Substitutions in an antibody Fv modelled against a Streptomyces nodosus protein

The target was a treble clef zinc finger domain-containing protein from Streptomyces nodosus, possibly a single domain of it.

Target sequence: MCGRTRSGNSRATPKPGRSLADLFPHVAAIWHPTLNGEVTPADVNPGSNKDRWWLCPRCRRAFLSTPHNRKRAALLCRSCSLS

Starting Fv, with heavy chain (HC) and light chain (LC) each numbered sequentially: VH: QVQLPESGPRLVKPSETLSLTCSVSGESINTRGHFWTWIRQHPGKGLEWIGNILGFVIPDYSPSLKTRLTISIDTSKNQFYLRLNSATAADTAVYYCARDVMILVSSRANGFAIDVWGQGTTVTVSS VL: DIVMTQSPLSLPVTPGEPASISCRSSQSLLDSDGITLLDWYLQKPGQSPQLLIYLVSNRASGVPDRFSGSGSGTYFTLKISRVEAEDVGVYYCMQFLKGPYTFGQGTKVEIK

The predicted pose of the binder on its target:
Amino acid sequence: MCGRTRSGNSRATPKPGRSLADLFPHVAAIWHPTLNGEVTPADVNPGSNKDRWWLCPRCRRAFLSTPHNRKRAALLCRSCSLS
Amino acid sequence: QVQLPESGPRLVKPSETLSLTCSVSGESINTRGHFWTWIRQHPGKGLEWIGNILGFVIPDYSPSLKTRLTISIDTSKNQFYLRLNSATAADTAVYYCARDVMILVSSRANGFAIDVWGQGTTVTVSS
Amino acid sequence: DIVMTQSPLSLPVTPGEPASISCRSSQSLLDSDGITLLDWYLQKPGQSPQLLIYLVSNRASGVPDRFSGSGSGTYFTLKISRVEAEDVGVYYCMQFLKGPYTFGQGTKVEIK
């Protein structure tokens, strides 16, 4: 469900210059290239708690996490982080 | 068309740092799922993967070079770099920069291939 | 590290004849998603390497259909059904399963 002022359960669109891509380009770099549909790092706030697909830069597997968690965590998937 | 010209000094003295630049044209270096890669080929020998980087995220290095190797990106110049410290004659090689891309096989399964290579630059490490 | 071993290392061929190159890996190249991560590259004389076959059997763009790849697990084959003069060069297999990514030693194909 995309954000609308009338829906009551809207999703905030990032203000210009405030998106994940703008503020956390190193996190945006591991955004999965195909599994998030048309949603890009420019379309999400860094504090979003919605699960998105990421590409682990070490093992190159897709994994689920939120932008909020990714901006605070290591950029590797859980398995590669524990190794 | 994506092109990956390498540049940098062709002669490096022993113990000095080997430094190369790959200039990416035809796409943004920030293109998601594209790993920017260095590969070298010693005289009369085969190919050796040196390492790669995805964006300016954590690079992944060949263990044999890891202690001397830095791969980095400058997104404003659309370039990525190789620095190999403490060069020796054993580092004499042709150095290639390359693009390593994800290939989607199914909704969850991916492969990878090096689909674009630079022209290569010969670096000689000699007194 | 995954060791990739090619055979033969030198392959003199007669134009119009078939050629076959094998590649063996020290461990299975099948990943957890059921994808086998083996590619082939050709380096023609004086040129940079170029992608020839990806994921065992898929020809890269512009690669003629006389090239075919096959195999599974730890054993892989590249075949050229009828060698042409432009096919000379060094052929490399490469594994993409696990870093450090590794190439075979190369097979030099030349016209005799």

No affinities were measured, and every structure and outcome below is a prediction.

The first design, HC D60N + LC F96Q, had a predicted affinity above that of the starting Fv. Both original residues had only grazed the target. HC N60, in CDR-H2, hydrogen-bonded to target R58 and the backbone of target P57, while LC Q96, in CDR-L3, bonded to target R60 through its side chain and backbone. Amides can both donate and accept hydrogen bonds, and these gains apparently outweighed a lost bond between HC N52 and target R60. Both substitutions were kept.

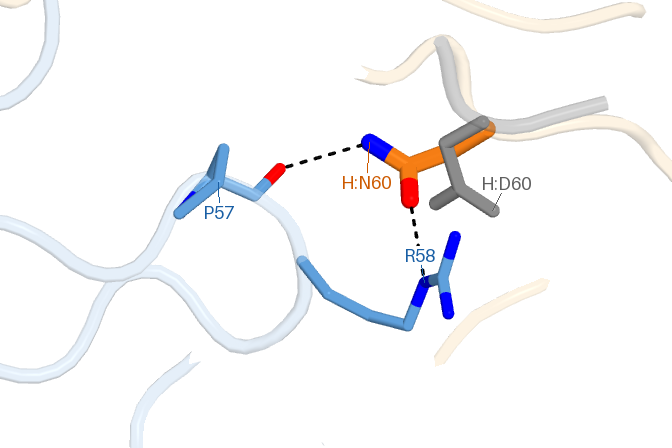
HC D60N beside target P57 and R58, with the old side chain in gray, the new one in orange and target residues in blue. Only one of the repeated predictions is pictured each time, with dashes for its possible hydrogen bonds; the text goes by what most predictions agree on, which may be fewer bonds.

After HC D100Y + S107E, the Fv was predicted to bind far more loosely than the best design so far. In CDR-H3, HC D100 had formed a salt bridge with target R60, whereas the uncharged tyrosine only packed against it. HC E107 made no stable contact where serine had brushed target L35. The missing charge pair was the likeliest cause.

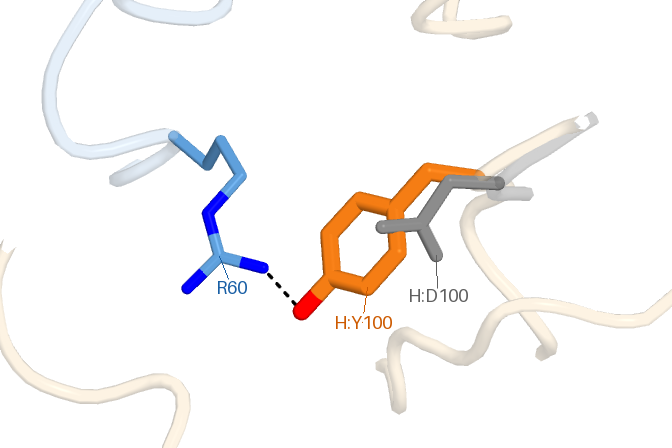
HC D100Y with target R60.

The design with HC F35L + F112Y was a weaker predicted binder than the best so far. HC F35, in CDR-H1, had lain against target L55, P57 and R60, but the smaller leucine reached only the arginine. HC Y112, in CDR-H3, gained a hydrogen bond to the backbone of target R60 and lost contact with target L55. Both substitutions thus uncovered nonpolar surface, which may explain the decline.

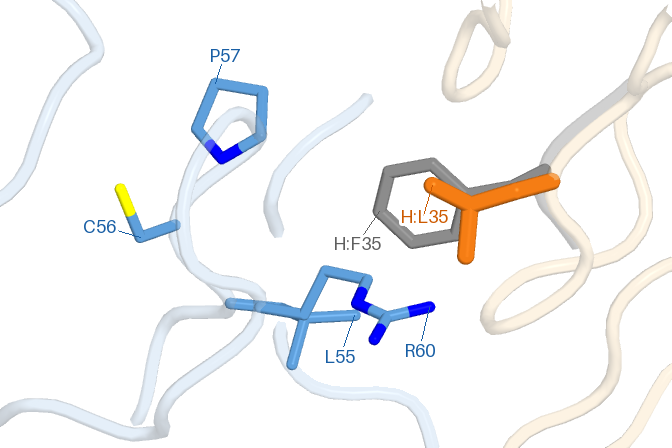
HC F35L with target L55, C56, P57 and R60.

In the model, HC V57Y + L104W weakened the interface. HC Y57, in CDR-H2, met target H26 and L75 just as valine had, and HC W104, in CDR-H3, packed against target T34 and L35, which leucine had hardly reached. The contacts did not explain the result, and neither aromatic residue was retained.

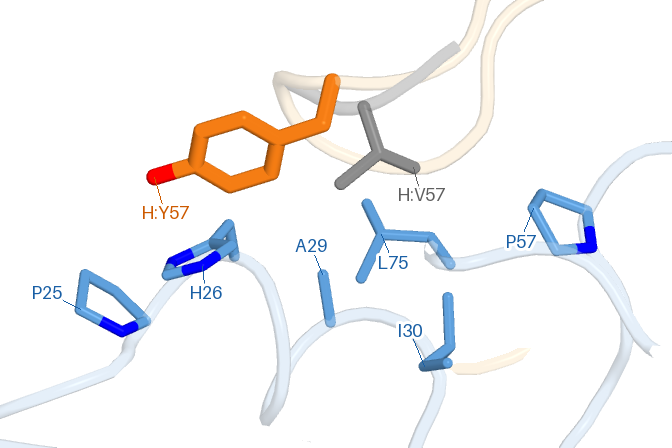
HC V57Y with target P25, H26, A29, I30, P57 and L75.

The computed affinity of the HC S107V + F112Y variant stayed about level with that of the best design so far, which was left in place. HC V107 remained peripheral, skimming target L35 and W53. HC Y112 again traded packing on target L55 for a bond to the backbone of target R60. This apparently even exchange pointed to HC F35L as the costlier substitution in the third design.

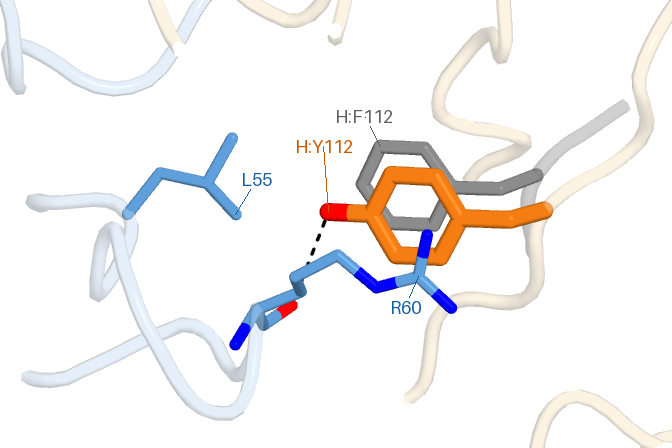
HC F112Y with target L55 and R60.

After HC M102L + L104P, both in CDR-H3, the Fv was predicted to bind more tightly. HC L102 preserved methionine's contacts with target H32 and P33 and reached target L55 in place of T34. HC P104 settled against target T34, which leucine had only grazed. Branched packing and a loop stiffened by proline may together have offset the contacts lost by HC R32 with target P33 and by HC F112 with target L55. Both substitutions were carried forward.

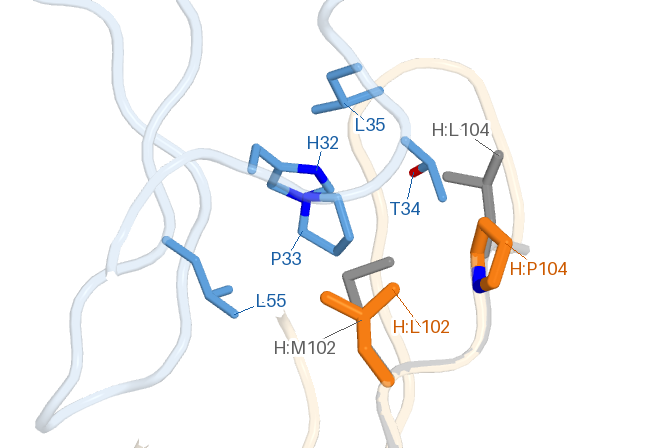
HC M102L + L104P with target H32, P33, T34, L35 and L55.

With HC L54V + N60S, the Fv was a weaker predicted binder than the best design so far. In CDR-H2, HC L54 had spanned target I30 and P57, but valine reached only the proline. HC S60 lost both of asparagine's hydrogen bonds, to target P57 and R58. Each replacement was shorter, suggesting that reach mattered at one or both positions.

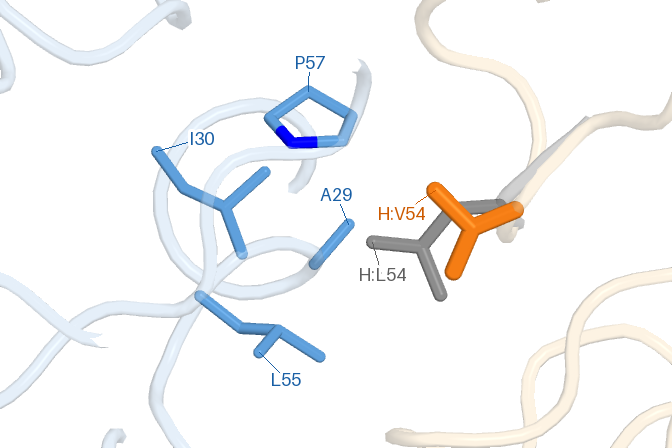
HC L54V with target A29, I30, L55 and P57.

Modelling indicated that HC F35P + L102R greatly weakened the interface. The complex could not be placed reliably, so the new contacts were unknown. Proline removed the ring that had covered target L55, P57 and R60, and arginine put a charge where leucine had fitted against target H32, P33 and L55. Either could have disrupted this largely nonpolar packing.

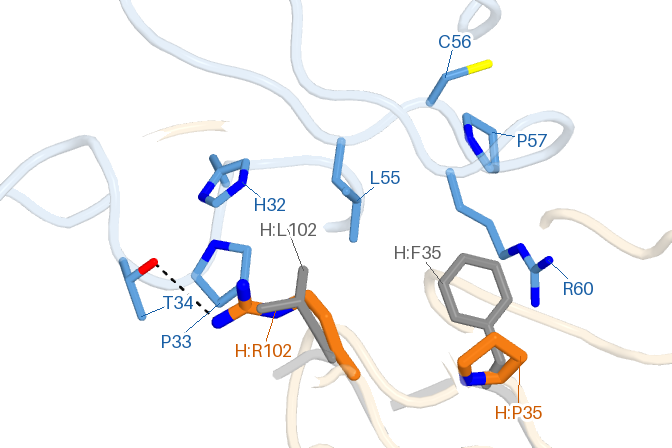
HC L102R + F35P with target H32, P33, T34, L55, C56, P57 and R60.

The modelled affinity of the HC V57F + F112Y variant fell below that of the best design so far. HC F57 still touched target H26 but lost target L75, and its neighbors HC L54, F56 and I58 lost target I30, H26 and L76, respectively. A bond from HC Y112 to the backbone of target R60 and a new salt bridge between LC D31 and target R61 did not compensate. Since HC F112Y had seemed tolerable earlier, the bulky ring at HC position 57 may have displaced CDR-H2.

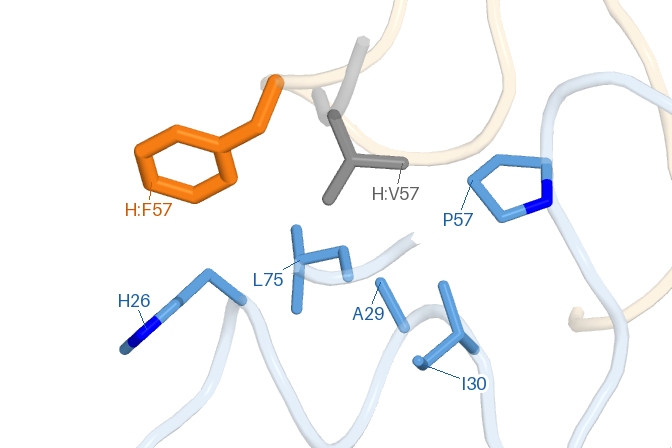
HC V57F with target H26, A29, I30, P57 and L75.

After HC R32L + V57T, the Fv was expected to bind more tightly. In CDR-H1, arginine had rested on target W31 and P41, whereas leucine packed against target A29, W31 and P33, a nonpolar patch suited to an uncharged side chain. HC T57 kept target L75 but released H26, and HC P59 gained a backbone hydrogen bond to target R58. The two contributions could not be separated, and the pair was adopted.

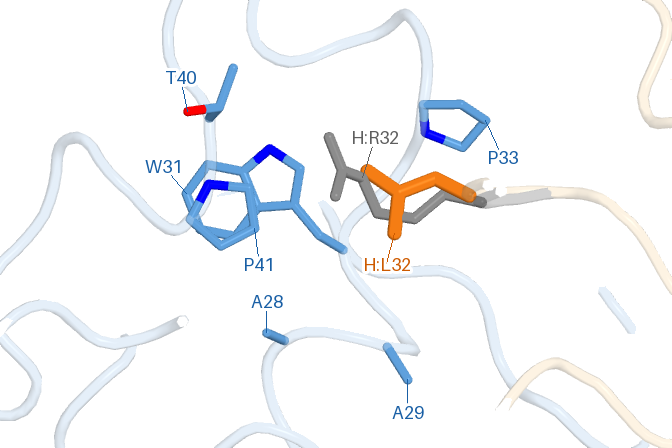
HC R32L with target A28, A29, W31, P33, T40 and P41.

The design with HC N60Q + N110S was predicted to bind comparably to the best so far and did not replace it. HC Q60 kept the hydrogen bond to target R58 but packed against target P57 instead of bonding to its backbone. HC S110, in CDR-H3, lost asparagine's bond to target H32, and the bond from HC P59 to target R58 also disappeared. The longer amide's extra packing may have balanced these losses.

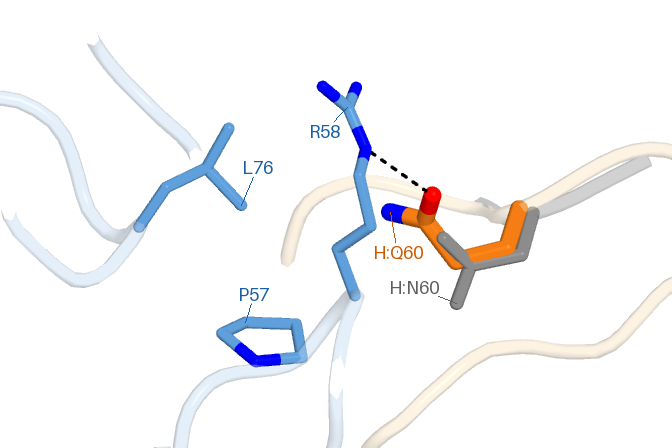
HC N60Q with target P57, R58 and L76.

According to the model, HC T57I + L102M weakened the interface. HC I57 added target H26 and P57 to threonine's contact with target L75, and HC M102 touched target H32, P33 and L55 as leucine had, although HC P104 lost target T34. The contacts gave no clear explanation, but a residue larger than valine at HC position 57 had again accompanied a decline.

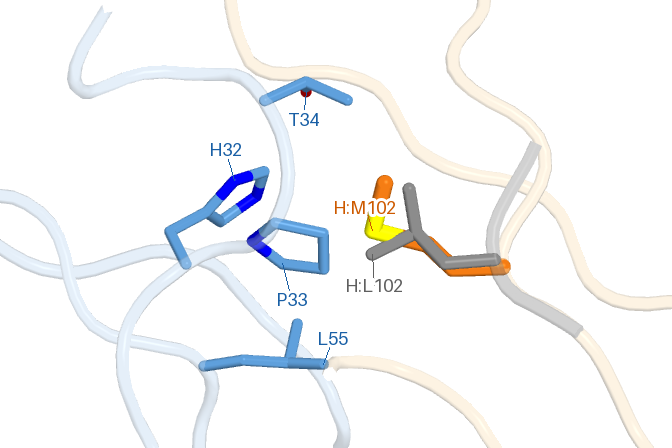
HC L102M with target H32, P33, T34 and L55.

The predicted affinity of the HC G33F + D100F variant sank far below that of the best design so far. HC F33, in CDR-H1, covered target W31, H32 and P33, far more than glycine had, but seemed to crowd HC L32 off target W31 and P33. HC F100 gave up the salt bridge and scarcely met target R60. As in the second design, losing the aspartate coincided with a large drop.

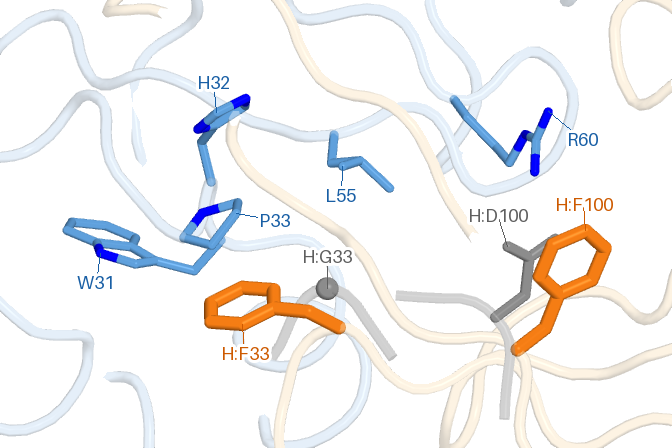
HC G33F + D100F with target W31, H32, P33, L55 and R60.

After HC F35N + N110V, the Fv was expected to bind more loosely than the best design so far. The small, polar HC N35 left target L55 and P57 and only brushed target R60, while HC V110 could not hydrogen-bond to target H32. That bond had been lost earlier without a net penalty, so the missing ring was the more probable cause.

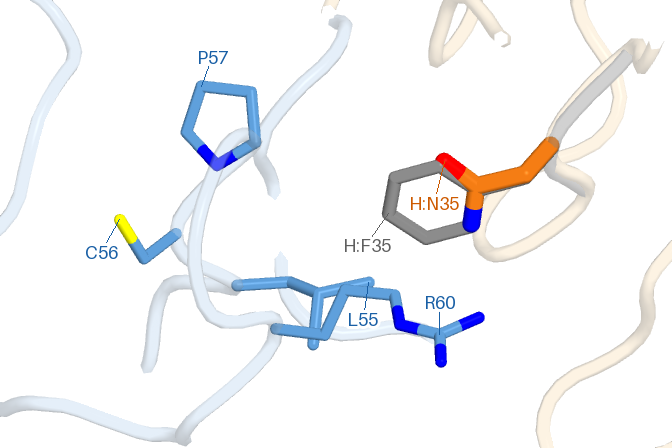
HC F35N with target L55, C56, P57 and R60.

The Fv with HC L32I + L102D was a weaker predicted binder than the best design so far. HC I32 kept target W31 and P33 and exchanged target A29 for P41, a modest change. HC D102 held only target P33, losing target H32 and L55, and HC R108 lost target W53. A short, charged side chain probably fitted poorly where leucine had packed.

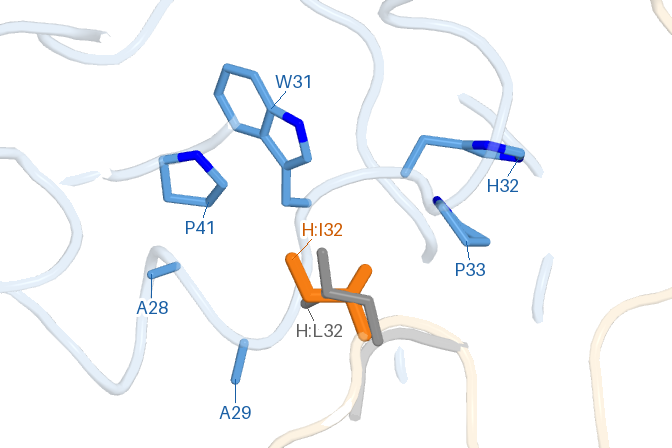
HC L32I with target A28, A29, W31, H32, P33 and P41.

The best design overall was the tenth, carrying HC R32L + V57T + D60N + M102L + L104P and LC F96Q. It was predicted to bind far better than the starting Fv, and its interface was modelled with confidence.

Final sequence: VH: QVQLPESGPRLVKPSETLSLTCSVSGESINTLGHFWTWIRQHPGKGLEWIGNILGFTIPNYSPSLKTRLTISIDTSKNQFYLRLNSATAADTAVYYCARDVLIPVSSRANGFAIDVWGQGTTVTVSS VL: DIVMTQSPLSLPVTPGEPASISCRSSQSLLDSDGITLLDWYLQKPGQSPQLLIYLVSNRASGVPDRFSGSGSGTYFTLKISRVEAEDVGVYYCMQQLKGPYTFGQGTKVEIK

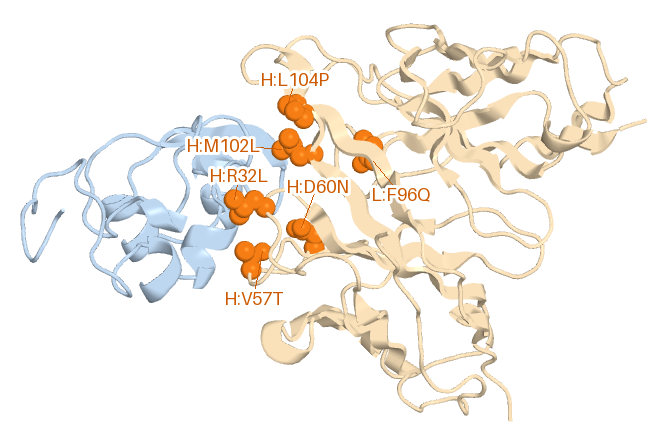
The whole final complex, with the target in pale blue, the Fv in pale orange and side chains that differ from the start as orange spheres.

Because substitutions were made in pairs, the preferences at single positions remained inferences. Around target R60, the predictions favored an acidic partner at HC D100, hydrogen bonds from LC Q96 and Y101, and an aromatic residue at HC position 112. Beside target P57 and R58, they favored an amide at HC position 60. The largely nonpolar surface from target A29 to T34, together with target L55 and P57, was best matched by phenylalanine at HC position 35, leucines at HC positions 32, 54 and 102, and proline at HC position 104. Near target L75, a compact residue such as HC T57 was preferred.

The predictions disfavored replacing HC D100 with an aromatic residue, removing the ring of HC F35, shortening HC L54 and N60 together, placing a charge at HC position 102, and adding bulk at HC position 57 and possibly 33. Added contacts alone did not reliably improve predicted binding.